# Editing a nanobody against a bacterial helix-turn-helix regulator

The surface our binder covers is a patch of helices and connecting loops on a bacterial helix-turn-helix transcriptional regulator. One helix presents a proline, a glycine, a histidine and a phenylalanine, while the neighbouring loops supply serines and positively charged side chains. The binder is a nanobody of 120 residues.

Target sequence: MRRRRTSRPRVRLNPQAVWEHLSRRDMTQNELARAAGISPGHISFLMNGKRSPSPGVRRRLRAALGVTDFDELFILESPRE

Starting nanobody: QLQLVETGGGLVKPGGSLRLSCVVSGFTLRGYLMAWVRQAPGKELEWVSDIHQSENYIYYADSVKGRFTISTDNAKNTLYLQMSSLKPEDTAVYYCARIDLGDDGETIYWGQGTQVTVSS

A model of the two together, with the target as the first chain:
């Protein structure tokens, strides 16, 4: 029987979306990490799905890539409350 | 108590080699994202190399790739940075760091640093 998470949806960075934005801006993943003020290991773990981005990290990633819409970079994972 | 203690810094000529050590206590290295970070005089912090053993993750900055090697000795709970082909641009204080990645961001635990000076 699997354990359920019920109170808050998990946010995940969409790595395909990030690679598309990096390509359009001629940026590397390491340059994104620097622009977002996070370590290289942090961005790598977000891209590999090993960590969830915090609200602050999400704001910095959007600012670094010049995007405003949550759905351009992030996925809300079910279930809903 | 969590501690990170760097040693092995010093003065070296261009083209030389140094090995930095970071002895940690209060936790087991293997389970954590560990880093070497440097700060040259008047410059911002630069991420030199990261390792997370349990996640099979290693990163090197482009400026040090091929010249620096990060490694661990789990029996001694020690993180290493082997530096070779040193350049004057590598002159900096080098910090050992543990990076905790939580749902609320990064928490970084720093050592006191060790000075590396590359000069003729």
């Amino acid at each position: 029987m699997r354990r359920r998470r019920t109170s808050r949806p998990r946010v995940r960075l969409n790595p395909q979306a990030v690679w598309e934005h990096l390509s359009r801006r001629d940026m590397t993943q390491n340059e994104l990490a620097r622009a977002a003020g996070i370590s290289p290991g942090h961005i790598s773990f977000l891209m590999n799905g090993k960590r969830s981005p915090s609200p602050g990290v999400r704001r910095r990633l959007r600012a670094a890539l010049g995007v405003t819409d949550f759905d351009e970079l992030f996925i809300l994972e079910s279930p809903r409350e | 108590q969590l501690q990170l203690v760097e040693t092995g810094g010093g003065l070296v000529k261009p083209g030389g080699s140094l090995r930095l050590s970071c002895v940690v206590s209060g936790f087991t290295l293997r389970g954590y994202l560990m880093a070497w970070v440097r700060q040259a005089p008047g410059k911002e912090l630069e991420w030199v190399s990261d390792i997370h053993q349990s996640e099979n993750y290693i990163y090197y900055a482009d400026s040090v790739k091929g010249r620096f090697t990060i490694s661990t000795d789990n029996a001694k709970n020690t993180l290493y940075l082997q530096m070779s082909s040193l350049k004057p641009e590598d002159t900096a204080v080098y910090y050992c760091a543990r990076i905790d990645l939580g749902d609320d961001g990064e928490t970084i635990y720093w050592g006191q640093g060790t000075q590396v000076t590359v000069s003729s």

Numbering runs sequentially along each chain and follows no antibody scheme. The nanobody meets the target with its three binding loops, CDR1, CDR2 and CDR3, and with framework residue W47. Every edit is made in the nanobody, on the best design so far, which we call the incumbent. All structures and all effects on binding here are computed rather than measured.

1. Briefly, what does L33S+G105N+E106I do to binding? It is predicted to impair it severely. In the starting design, L33 in CDR1 rests on target G41, and G105 in CDR3 only grazes target H42 and S54. Next door, E106 lies against target I38, S39 and H42, hydrogen bonding to the S39 backbone and to the side chains of S39 and H42. The variant cannot be placed reliably on the target, so its contacts are unknown. An isoleucine side chain cannot make those hydrogen bonds and serine offers less packing than leucine, but we cannot single out one edit. The starting design remains the incumbent.

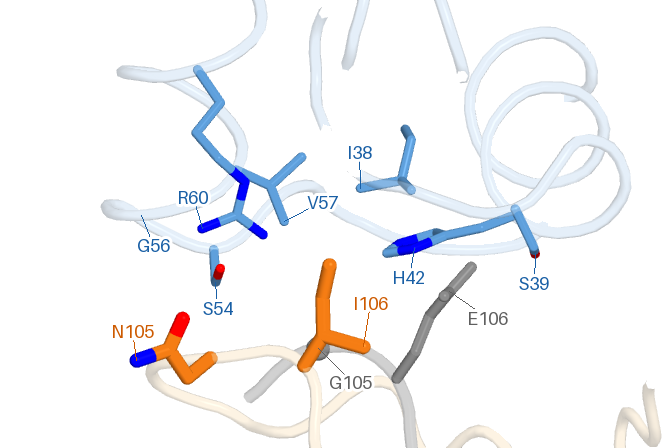
E106I and G105N near target I38, S39, H42 and S54, with old side chains in gray, new ones in orange and target residues in blue. The close-ups each come from a single predicted structure, whose polar contacts are dashed; a bond that most other predictions lack is treated as absent in the text.

2. Where does L101I stand relative to the incumbent? Ahead of it in predicted binding. Leucine and isoleucine at this CDR3 position both nestle against target H42, F45 and R51. Elsewhere, binder E55 trades its packing against target K50 for a backbone hydrogen bond. Isoleucine is similarly hydrophobic but branches closer to the backbone, which may fit this patch better or steady the loop. L101I is carried forward.

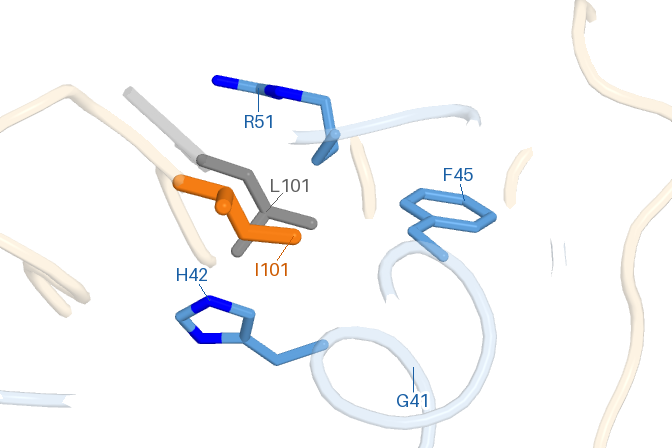
L101I beside target G41, H42, F45 and R51.

3. Imagine a binder that differs from the incumbent only by I108V. How would its affinity compare? The predicted affinity is roughly unchanged. Neither residue at this CDR3 position keeps a lasting contact with the target, so trimming a carbon presumably costs the interface little. The edit is not kept.

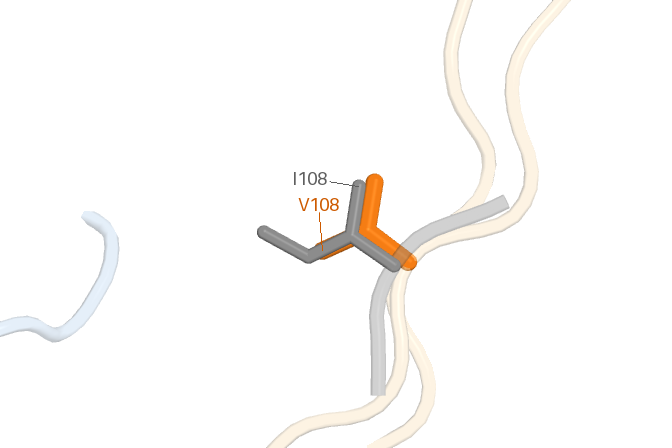
I108V, with no target residue near enough to be drawn.

4. What about E55I+Y57S+D104N? Modelled binding is much poorer. In the incumbent's CDR2, E55 touches target F45 and holds target K50 through a salt bridge and a backbone hydrogen bond. Binder Y57 spreads over target G41, S44 and F45 and hydrogen bonds to the G41 backbone, while D104 in CDR3 merely brushes target S54. No dependable arrangement emerges for the variant. Losing both the charge at 55 and the ring at 57 is a plausible cause, though the edits are not separated. The incumbent stays.

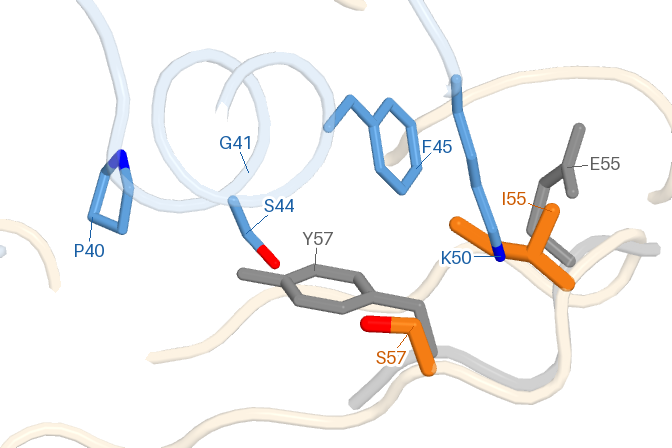
E55I and Y57S near target G41, S44, F45 and K50, with the variant laid onto the earlier design's pose.

5. Where would you place H52L+E106S+T107S? Behind the incumbent, by prediction. Binder position 52 touches target F45 as either residue, and position 107 stays clear of the target. The short serine at 106, however, loses glutamate's hydrogen bonds to target S39 and H42 and only skims the surface. Binder W47 and D50 gain contacts with target I38 and S39 respectively, while binder E55, Y57 and I101 each give up part of their hold. Lost reach at 106 is a likely contributor, but the other edits may share the cost. None is kept.

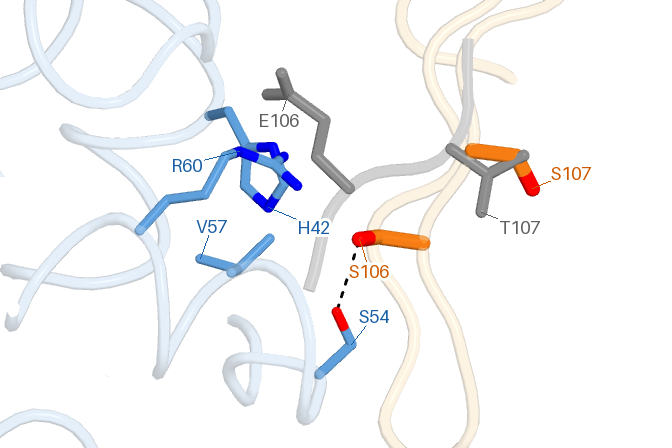
E106S and T107S near target H42, S54, V57 and R60, with the old binder laid onto the new pose.

6. Suppose we make E55N+I99L+G105R. How does affinity compare? It is expected to be far lower. In the incumbent, E55 pairs with target K50, I99 in CDR3 lightly touches target S39, and G105 has a backbone hydrogen bond with target S54. Asparagine cannot form a salt bridge, and arginine in place of glycine may crowd or reshape the loop. Both explanations are conjecture, because the variant has no trustworthy placement. We keep the incumbent.

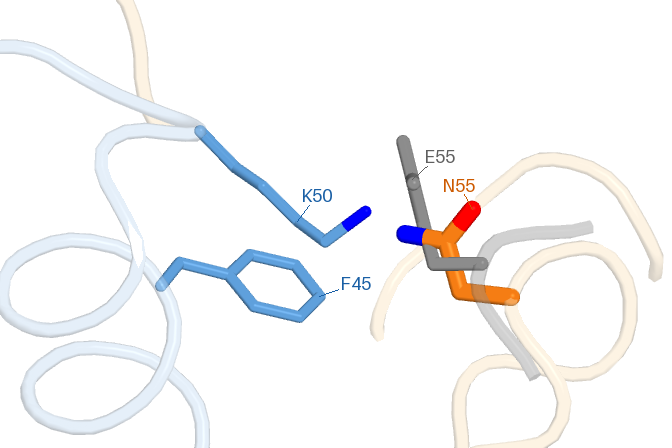
E55N beside target F45 and K50.

7. And the effect of Y59F on binding? Essentially none is predicted. This CDR2 tyrosine lies against target N30 and P40 and hydrogen bonds to N30. Phenylalanine lacks the hydroxyl and loses that bond, yet still packs against both residues, which suggests that the ring does most of the work. The incumbent keeps its tyrosine.

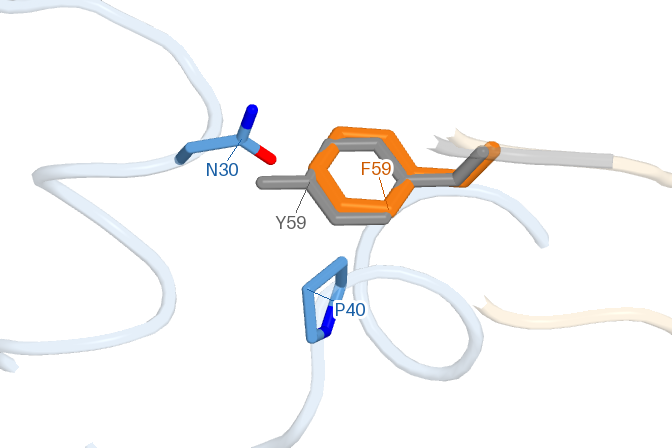
Y59F beside target N30 and P40.

8. Where does I101D stand against the incumbent? Behind it in computed binding. Isoleucine sits against target H42, F45 and R51. Aspartate leaves F45 and R51, lying instead against target H42, P53 and S54 and hydrogen bonding to H42 and S54. Other contacts shift too: binder L33, W47 and D50 gain some, while binder E106 loses target I38 and the S39 backbone, and E55 loses its backbone bond with target K50. The new polar contacts apparently do not repay the lost hydrophobic fit. I101 stays.

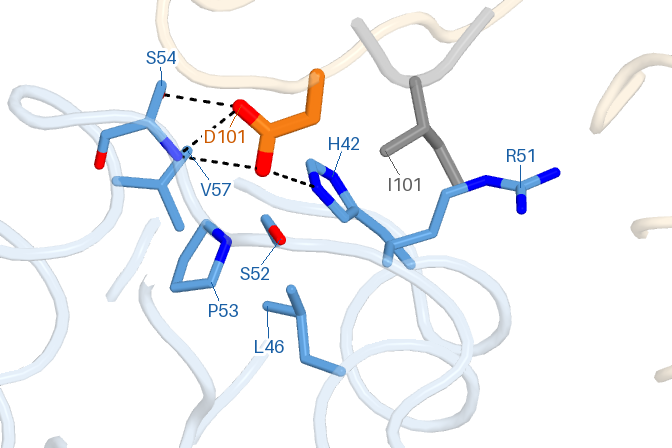
I101D among target H42, R51, P53 and S54.

9. Picture the incumbent with only G102L changed. What happens to affinity? It is predicted to be comparable. This CDR3 glycine scarcely reaches target S54, and even leucine only grazes target S52 and S54. Binder E106 gains a salt bridge to target R60 but loses I38 and the S39 backbone, and binder E55 loses its backbone bond with target K50. The gains and losses may cancel. The edit is left behind.

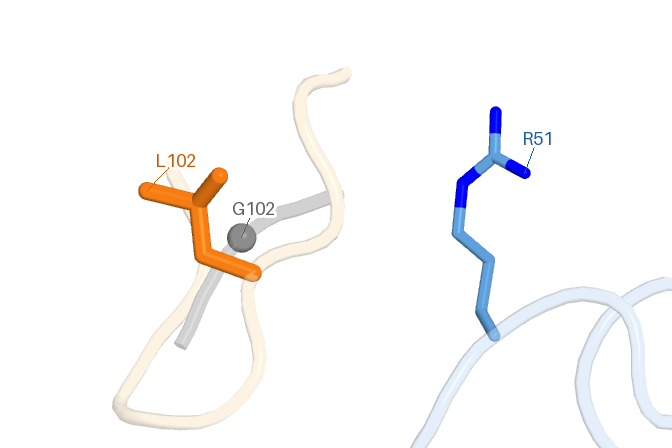
G102L near target R51.

10. In short, what does D50E do? It improves predicted binding. Aspartate at this CDR2 position hydrogen bonds to the backbone of target G41. Glutamate keeps that bond and also packs against target P40. The charge is the same, so the likely benefit is the extra methylene, which lets the side chain lie along the proline while still reaching the backbone. D50E joins L101I in the incumbent.

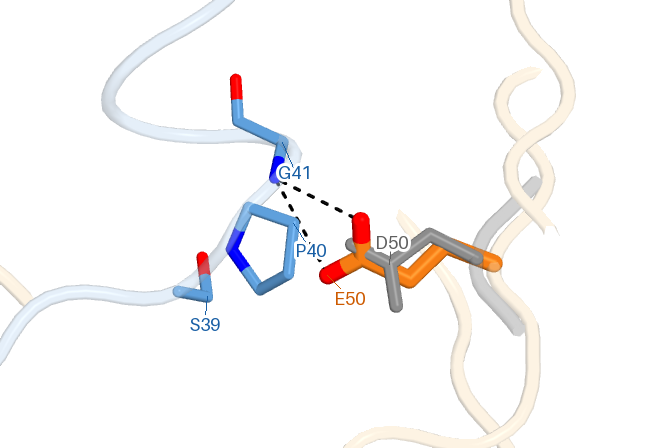
D50E beside target S39, P40 and G41.

11. Can you tell me where H52F falls? Behind the new incumbent in the prediction. Histidine and phenylalanine at this CDR2 position both rest against target F45, so the contacts do not explain the drop. Histidine's smaller, more polar ring may suit the site better, but that is a guess. H52 is retained.

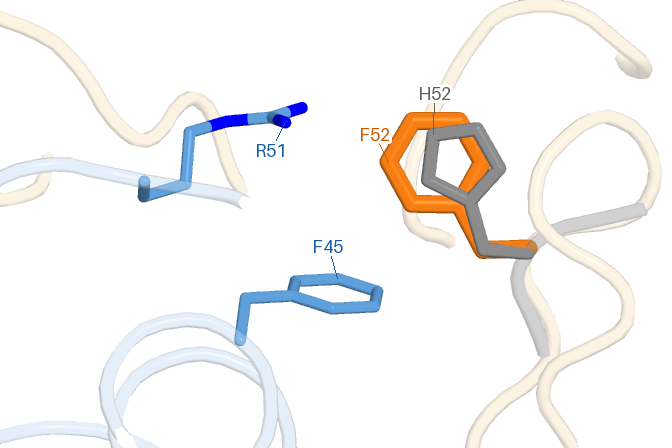
H52F near target F45 and R51.

12. Imagine E55P as the only difference. How would affinity compare? The modelled affinity is far lower. In this incumbent, E55 forms salt bridges with target K50 and R51, has a backbone hydrogen bond with K50, and touches target F45. Proline merely leans on K50. Binder L33 also loses target F45, and binder E44 loses a salt bridge to target R34. An acid seems well matched to this basic loop, although proline also restricts the backbone, so charge may not be the whole story. E55 stays.

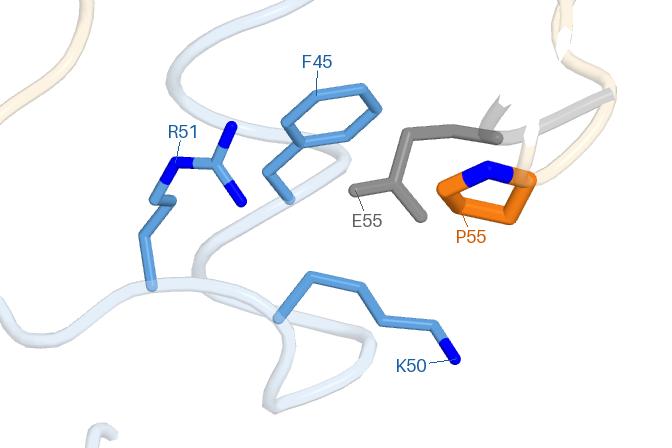
E55P beside target F45, K50 and R51.

13. How about E50N and binding? It is predicted to impair it. Asparagine keeps the hydrogen bond to the backbone of target G41 but gives up the packing on P40, and a new bond from binder Y57 to the P40 backbone does not make up the difference. Both shorter residues, aspartate and asparagine, trail glutamate, which points to reach as the useful property. E50 is retained.

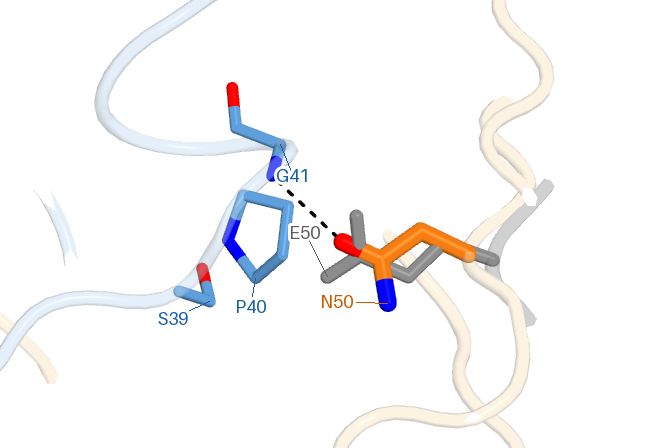
E50N beside target S39, P40 and G41.

14. Where does E106L stand relative to the incumbent? Far behind in predicted binding. Leucine covers target I38, S39 and H42, but glutamate's hydrogen bonds to S39 and H42 are gone. Binder L33 loses target G41 as well, and new hydrogen bonds from binder E50 to target S39 and from binder D103 to target S54 do not compensate. With position 106 now edited alone, we can infer that filling this site is not enough and that it needs a polar partner. The incumbent is unchanged.

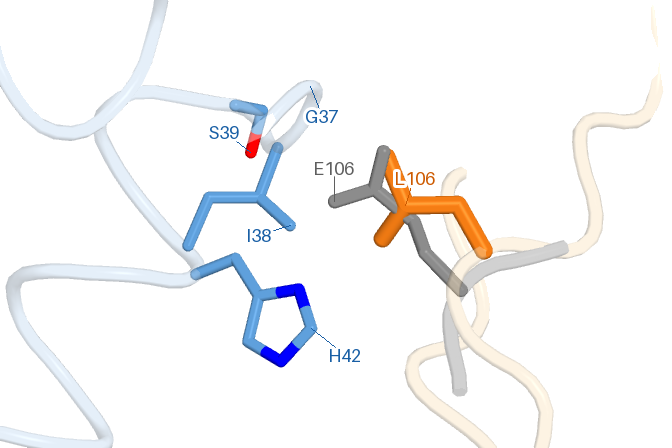
E106L among target G37, I38, S39 and H42.

15. Suppose the only edit is Y59L. What becomes of affinity? It is computed to fall sharply. Tyrosine spans target N30 and P40, whereas leucine reaches only P40. Since phenylalanine is tolerated here, the missing feature is probably the broad, flat ring, a shape that often packs well against proline. Y59 stays.

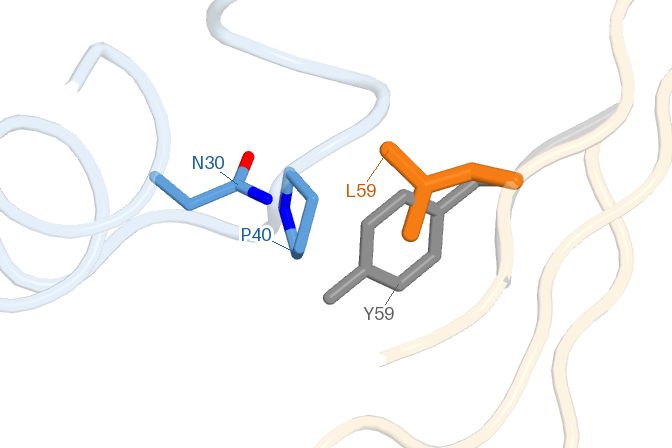
Y59L beside target N30 and P40.

16. Briefly, what does I99V+E106Q+T107K do to binding? The prediction is that it improves it. Binder position 99 still just brushes target S39, and 107 has no lasting contact as either residue. Glutamine at 106 lies against target I38 and H42 and keeps the hydrogen bonds to H42 and the S39 backbone. The side chain of target S39 now bonds to binder E50, which loses its packing on target P40, and the salt bridge from binder E44 to target R34 disappears. A negative charge at 106 thus seems dispensable, but the contacts do not clearly explain the gain, and no single edit can claim it. All three are carried forward.

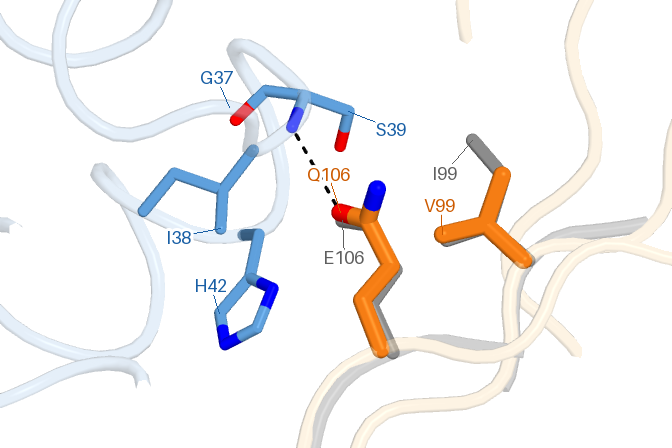
E106Q and I99V near target G37, I38, S39 and H42.

The best design overall carries D50E+I99V+L101I+E106Q+T107K. It is predicted to bind far better than the starting nanobody, and its interface is modelled with confidence.

Final nanobody: QLQLVETGGGLVKPGGSLRLSCVVSGFTLRGYLMAWVRQAPGKELEWVSEIHQSENYIYYADSVKGRFTISTDNAKNTLYLQMSSLKPEDTAVYYCARVDIGDDGQKIYWGQGTQVTVSS

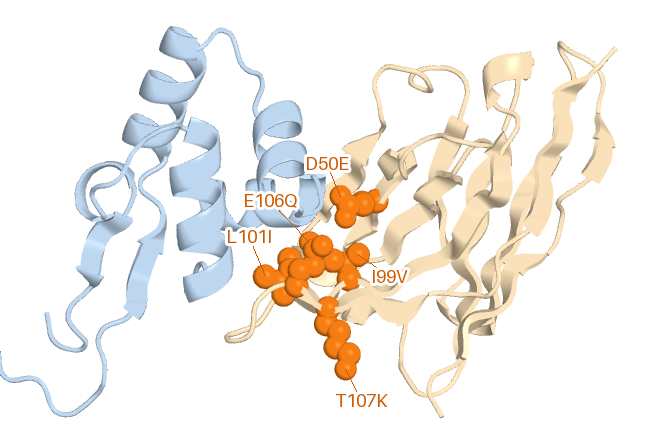
The whole final complex, with the target in pale blue, the binder in pale orange and the side chains that differ from the start as orange spheres.

So what does this target want from a binder? Around target S39 to H42, the predictions favor long polar side chains that can reach and hydrogen bond: glutamate at binder position 50, and glutamine or glutamate at 106. On the patch formed by target H42, F45 and R51, they favor a hydrophobic residue at binder 101, with isoleucine ahead of leucine. They also favor an aromatic ring at binder 59 over target P40, histidine at binder 52 beside target F45, and glutamate at binder 55 facing target K50 and R51. Binder L33, W47 and Y57 complete the modelled packing, though none is tested alone, while the edits at 102 and 108 make little difference.

In the binder, the predictions argue against a purely hydrophobic residue at 106, a shorter one at 50, aspartate at 101, phenylalanine at 52, proline at 55 and removal of the ring at 59. At the interface, they favor adjusting a side chain's length, branching or end group while preserving its polar or hydrophobic character.